Side-chain replacements in a minibinder against a CBS domain-containing protein

Our target is a CBS domain-containing protein from Pseudomonadota, or possibly one domain of it: MIIGEICNPVVVVVHKNMSIADAARLMREQHVGSLVVVEETDEGQRVEGILTDRDIVLSVVACDLDPNVVTVGDVILDTPVTIRADESVADALHCMRRHGVRRLPVVTERGILKGIVTVDDVLGIICEELNDVVSTITREQQRERVTRK

Our starting design is a 72-residue minibinder: SSAERERIKATLERQARELRSLFAQYRAYSRAIDSGSGSTRETYRDRERVLRAFAKTADQIFANLEELARLQ

Predicted structure:
């Protein structure tokens, strides 16, 4: 199972020059906890990073900084943490764990935005797969018992 | 024993349903946090509690699957 098949293609985006106050307002209005930071290019939206509500709390509010002056670009990391659409769910989990993130922008080979994947999405897949294993095993044994009678 | 295998299977089916219920609760807390309408310290604590219960139930499922395999 690859990330491109399960990612959410509907992504709320922002640019580096947006103020943190406006970014927080956008999160509230769109009912999202994260924004994908992009640069517009001839090939599409190149991902520059991700801004989360937790980033705002820890890097702006807790640091007593003015959210009307501080920009998205001031808060995000210089090197974006992303996952390619052709990578596996296991690769995404490893990436999330290694970089300490709960969400990954999903990109093309050229870094162009395709969607977003979260640890919550992956947890749902694990839940369904484990349920399917249980069903397969319990039904197999029930069928064998009936057949032998 | 056949009776022991049937008891373990019934337990596994119950645990699988519980796992779905725990994930549904986890997802509801995550959505409340993301929307801002339920973003409180209690909501974060409840989500963590449910995630730990999910992990414990998953561990129990794996243990029971191993036990069922040993009984064959």
């Amino acid at each position: 199972m690859i990330i491109g098949e399960i990612c959410n293609p509907v992504v709320v985006v922002v640019h580096k020059n947006m103020s943190i106050a406006d970014a927080a307002r956008l999160m509230r209005e769109q009912h999202v906890g994260s924004l994908v930071v992009v640069e517009e290019t001839d090939e599409g939206q190149r991902v520059e990073g991700i801004l989360t509500d937790r980033d705002i709390v820890l890097s702006v509010v807790a640091c007593d900084l003015d959210p009307n002056v501080v920009t998205v670009g001031d808060v995000i990391l210089d090197t974006p943490v992303t996952i390619r659409a052709d990578e596996s769910v296991a690769d995404a989990l490893h990436c999330m764990r290694r970089h300490g993130v709960r969400r990954l922008p999903v990109v093309t080979e050229r870094g162009i935005l395709k969607g977003i994947v979260t640890v919550d999405d992956v947890l749902g897949i694990i839940c369904e797969e484990l349920n399917d294993v249980v069903s397969t095993i319990t039904r197999e044994q029930q069928r064998e018992r009936v057949t032998r009678k | 024993s056949s009776a022991e295998r049937e008891r373990i299977k019934a337990t596994l089916e119950r645990q699988a349903r519980e796992l779905r219920s725990l994930f549904a609760q986890y997802r509801a807390y995550s959505r409340a946090i993301d929307s801002g309408s339920g973003s409180t310290r209690e909501t974060y604590r409840d989500r963590e509690r449910v995630l730990r219960a999910f992990a414990k139930t998953a561990d129990q499922i794996f243990a029971n699957l191993e036990e069922l395999a040993r009984l064959q």

The site is largely helical. Target residues L123, C127, L130 and V134 form a hydrophobic strip, bordered by polar and charged residues such as R102, D120 and N131, and the binder lays two helices against it. Every structure and binding outcome here is computed; none has been measured.

Each trial makes one or more replacements in the best binder so far, which we call the baseline.

We begin with R20Q/F62R, a variant predicted to engage the target less strongly than the baseline does. On the binder's first helix, Q20 still touches target C127 and N131 but lacks arginine's salt bridge to E128. On the second, R62 gives up phenylalanine's contact with target L130, and neighboring I61 loses L130 too. A charge may suit that hydrophobic patch poorly, though we cannot separate the replacements.

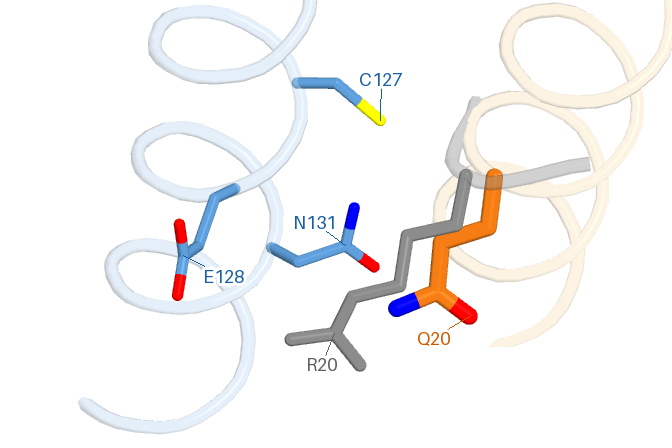
R20Q beside target C127, E128 and N131, with the old side chain gray, the new one orange and target residues blue. Throughout, dashed lines are the polar contacts of just the one model drawn; the discussion ignores those that don't recur across predictions.

Next is L19Y/F23T, whose predicted binding is far weaker than the baseline's. In the baseline's first helix, L19 rests against target C127 and L130, while F23 covers L123, G124 and C127. The variant cannot be placed reliably, so we have no new contacts to read. Plausibly, enlarging one side chain while shrinking the other, and making both more polar, spoils the fit.

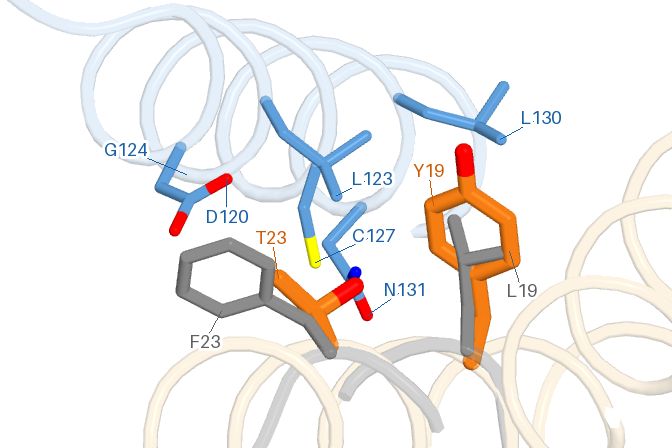
L19Y/F23T with target D120, L123, G124, C127, L130 and N131.

For R20K, the prediction is a probable wash. Lysine stays against target C127 and N131, while the E128 salt bridge disappears, as does binder I61's contact with L130. The same losses accompany R20Q/F62R, which suggests that F62R is the costlier member of that pair. We keep the starting design.

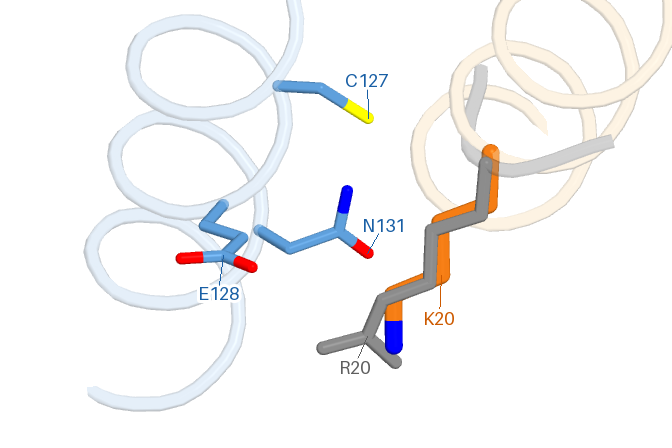
R20K with target C127, E128 and N131.

The L12A/F23L variant is expected to engage the target about as strongly as the baseline. Both smaller side chains keep their target partners: V134 for A12, and L123, G124 and C127 for L23. Among other shifts, target D120 trades hydrogen bonds from binder Y26 and S30 for a salt bridge from R27. Position 23 apparently can manage without a ring, but neither replacement is kept.

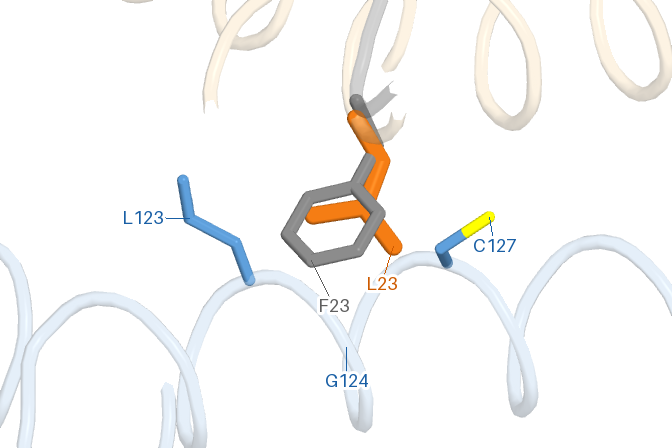
F23L with target L123, G124 and C127, the old binder laid onto the new pose.

Now consider L19F/D34N/F54Y, whose computed binding is weaker than the baseline's. F19 adds target I126 to leucine's contacts, and Y54, on the second helix, adds hydrogen bonds to the backbone of target L123 and C127. But N34 loses aspartate's salt bridge to target R103, and binder R20 loses its bridge to E128. Added contacts evidently need not add up to a better design.

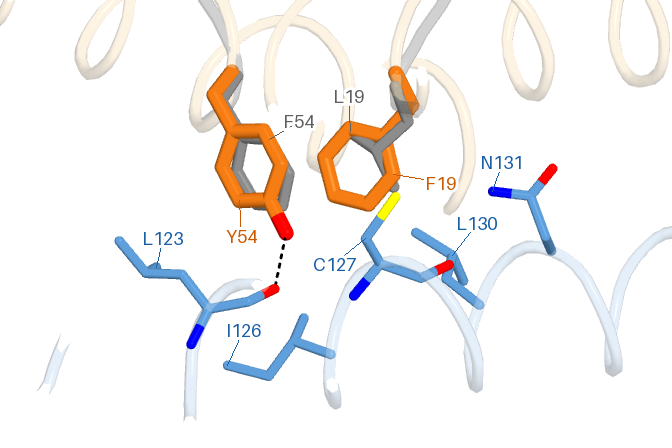
L19F/F54Y with target L123, I126, C127, L130 and N131.

F23Y/F62Y is predicted to be a probable improvement. Y23 covers target L123, G124 and C127 just as phenylalanine does, while Y62 keeps L130 and also reaches A90. Binder F54 picks up target I126, and the R20 bridge to E128 goes again. Tyrosine preserves the aromatic face and extends it with a hydroxyl, perhaps giving a fuller fit. Neither replacement is isolated, and both enter the baseline.

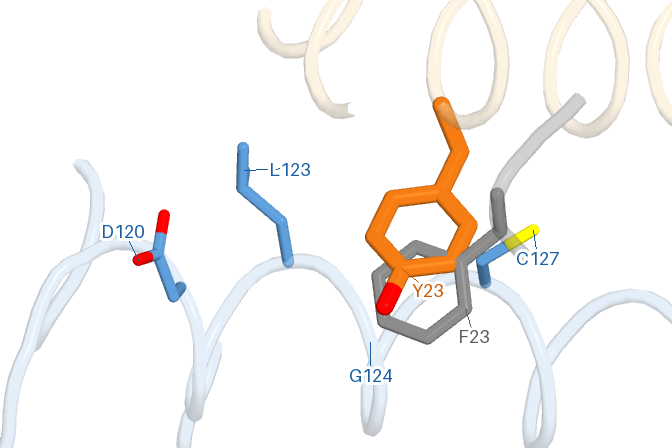
F23Y with target D120, L123, G124 and C127.

The E13R/L19N/F54D variant is modelled as engaging the target far less strongly than this baseline. Beforehand, E13 hydrogen-bonds to target T138, L19 meets C127 and L130, and F54 nestles among L93, L123, I126 and C127. Afterwards, no trustworthy arrangement emerges. Burying asparagine and aspartate against a hydrophobic surface is a likely cost, although E13R may contribute.

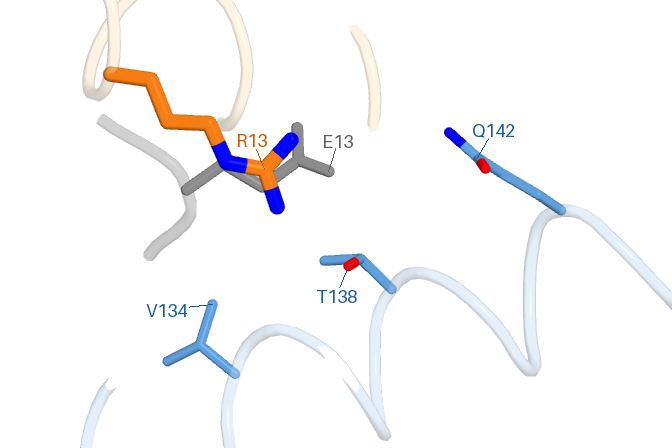
E13R with target V134, T138 and Q142, the variant laid onto the earlier design's pose.

We turn to A16L/L19N, and its predicted binding is far weaker than the baseline's. L16 extends alanine's contact with target V134 to L130 and N131, but N19 only grazes C127 and L130, where leucine sits snugly. Binder E13 also loses its hydrogen bond to target T138. Suspicion falls on the polar N19 again, though crowding by L16 is possible.

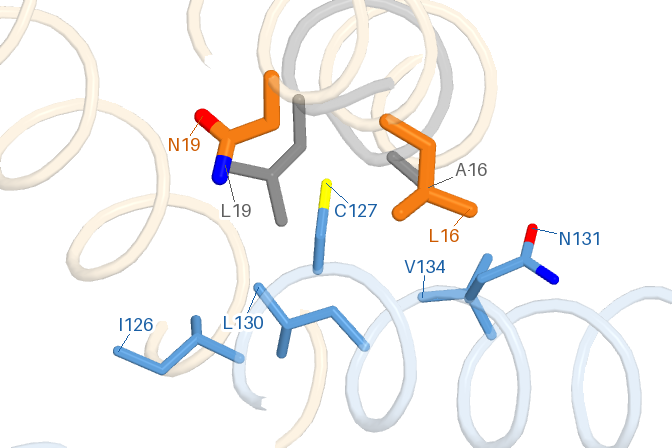
A16L/L19N with target I126, C127, L130, N131 and V134.

For R52D, we get a computed verdict of probable improvement. The old arginine, on the second helix, hardly meets target R97 and shares its positive charge. Aspartate forms a salt bridge with it. This lone replacement comes out ahead even though binder E6 loses its bridge to target R145, so charge complementarity is a reasonable explanation. D52 joins the baseline.

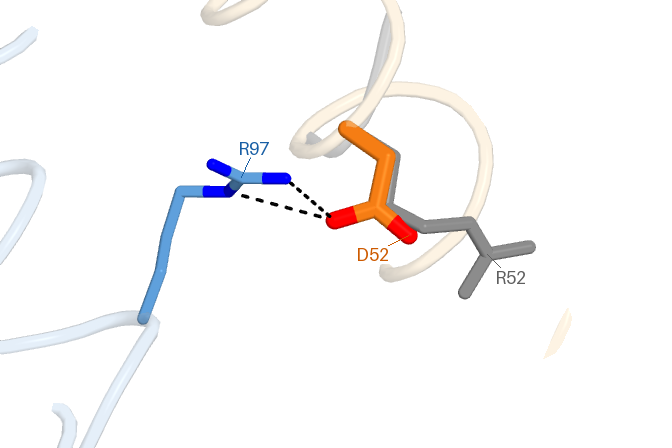
R52D with target R97.

The L51W variant is predicted to engage the target less strongly than the baseline. Leucine lies against target R97 and L123, and tryptophan keeps those while reaching L93, M96, R102 and V119. The contacts alone do not explain the decline; perhaps the large ring crowds this spot.

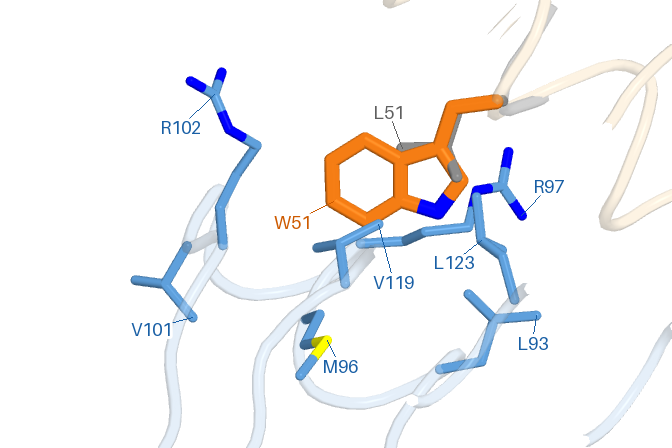
L51W with target L93, M96, R97, V101, R102, V119 and L123.

Next comes L12K/F54Y, whose modelled binding is far weaker than the baseline's. K12 still touches target V134, and Y54 retains phenylalanine's partners while hydrogen-bonding to the backbone of L123 and C127. Nothing there accounts for so large a drop. A charge beside valine or a hydroxyl in a hydrophobic pocket could each be costly to strip of water.

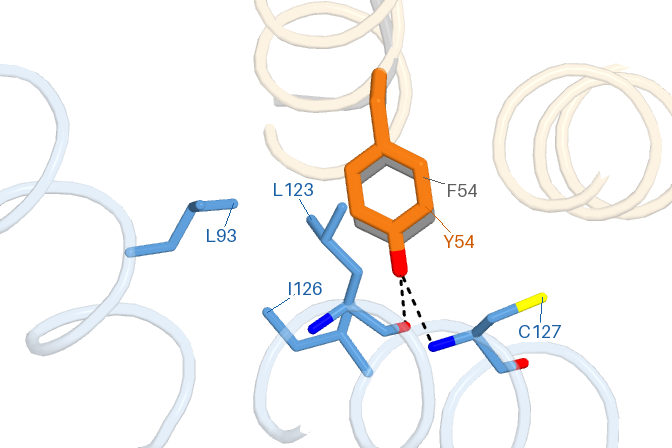
F54Y with target L93, L123, I126 and C127.

K9M comes out of the prediction as a probable wash. Early in the first helix, methionine keeps lysine's contact with target I137 and adds T138, while binder E6 swaps a hydrogen bond to target Q141 for a salt bridge to R145. Either long, flexible side chain seems to serve, and K9 stays.

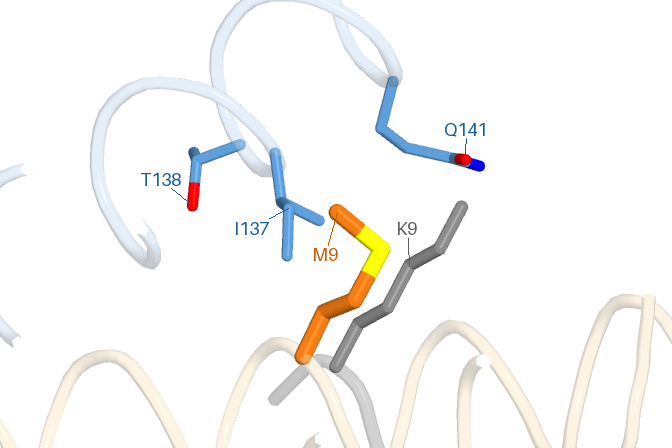
K9M with target I137, T138 and Q141.

The E6Y/R47Q/A55E variant is expected to engage the target more strongly than the baseline. Where R47 holds a positive charge near target R102, Q47 offers a hydrogen bond. E55 extends alanine's contact with target R97 to L93 and H94. Y6 loses glutamate's bond to Q141 and finds no lasting partner. Elsewhere, binder E48 gains a salt bridge to R97, and Y26 a hydrogen bond to D120. Relieved repulsion and fuller packing may both help, and all three replacements go forward together.

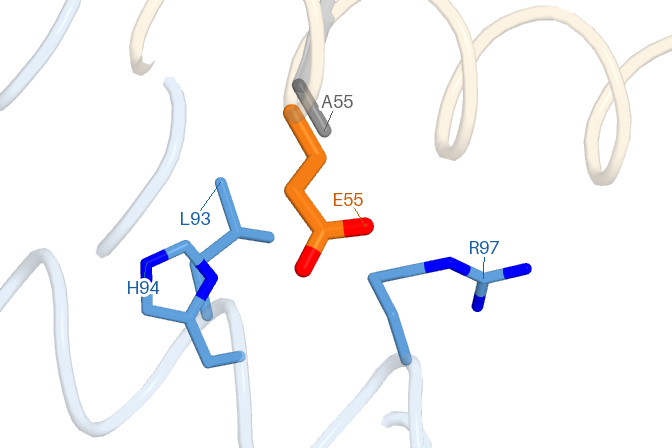
A55E with target L93, H94 and R97.

Now take Y62V, whose predicted binding is weaker than the new baseline's. Tyrosine spans target A90 and L130, whereas valine merely brushes L130. Binder F54 also loses target L93, and several polar contacts rearrange. As with F62R, the inference is that this position benefits from a broad aromatic face.

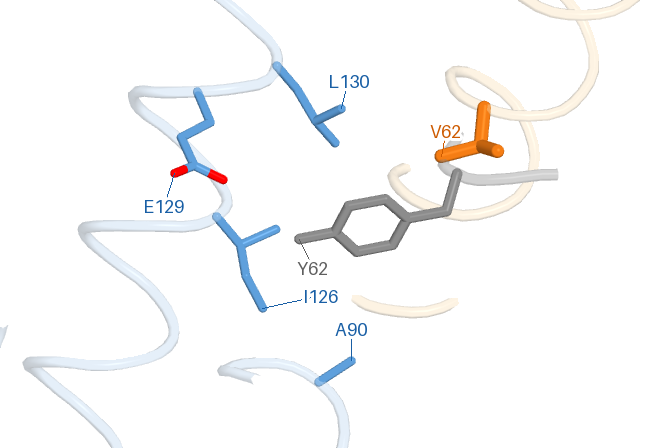
Y62V with target A90, I126, E129 and L130.

For D59V, the prediction is a probable impairment, and a large one. Aspartate, on the second helix, leans against target H94 and hydrogen-bonds to it. Valine's side chain cannot make that bond and holds no stable contact. Binder E55 loses H94 as well, while E48 loses its bridge to R102 and Y26 its bond to D120. D59 may therefore help seat a wider polar network.

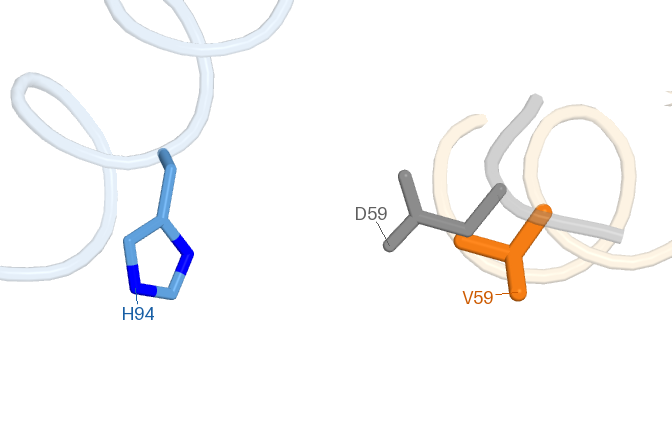
D59V with target H94.

The L51F/E55V/I61M variant is computed to engage the target less strongly than the baseline. F51 adds target L93 and V119 to leucine's contacts, V55 lets go of H94, and M61 meets L130 as isoleucine does. Binder E48's bridge to R97 and Y26's bond to D120 also vanish. A ring at 51 echoes L51W, but we cannot assign the loss to it alone.

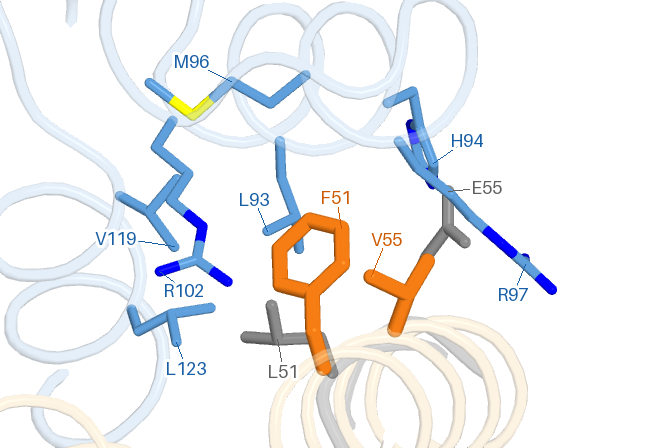
L51F/E55V with target L93, H94, M96, R97, R102, V119 and L123.

The best design overall thus carries E6Y/F23Y/R47Q/R52D/A55E/F62Y. Its interface is modelled with confidence, and its predicted binding is far better than the starting design's.

Here is its sequence: SSAERYRIKATLERQARELRSLYAQYRAYSRAIDSGSGSTRETYRDQERVLDAFEKTADQIYANLEELARLQ

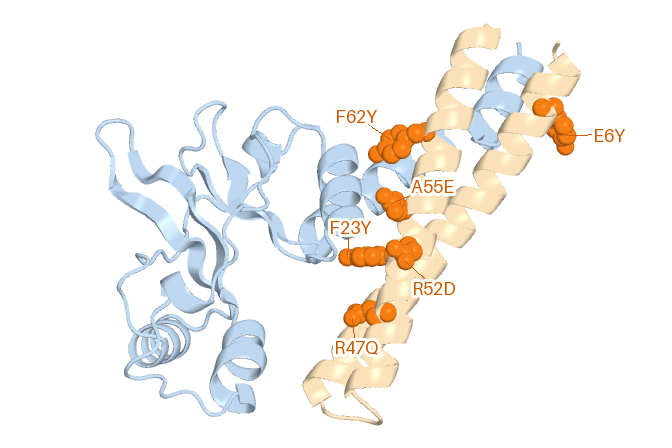
The whole final complex, with the target pale blue, the binder pale orange and side chains that differ from the start as orange spheres.

So what does this target want from a binder? Along its hydrophobic strip, the predictions favor leucine at binder position 19, phenylalanine at 54 and tyrosines at 23 and 62. Position 62 appears to need its ring, while 23 also tolerates leucine. Every variant altering 19 or 54 fares worse, although neither is changed alone.

Beside that strip, the predictions favor an acidic and polar face on the second helix. The clearest cases are binder D52 opposite target R97 and binder D59 opposite target H94. Q47 near target R102 and E55 against L93, H94 and R97 have support as part of a group. Among these polar residues, position 51 does best as leucine.

The predictions argue against positive charge facing the target's R97 and R102, small polar or charged side chains in the heart of the strip, bulky rings at binder position 51, and giving up the hydrogen bond to target H94. They favor side chains that match the local size and chemistry over those that simply touch more of the target.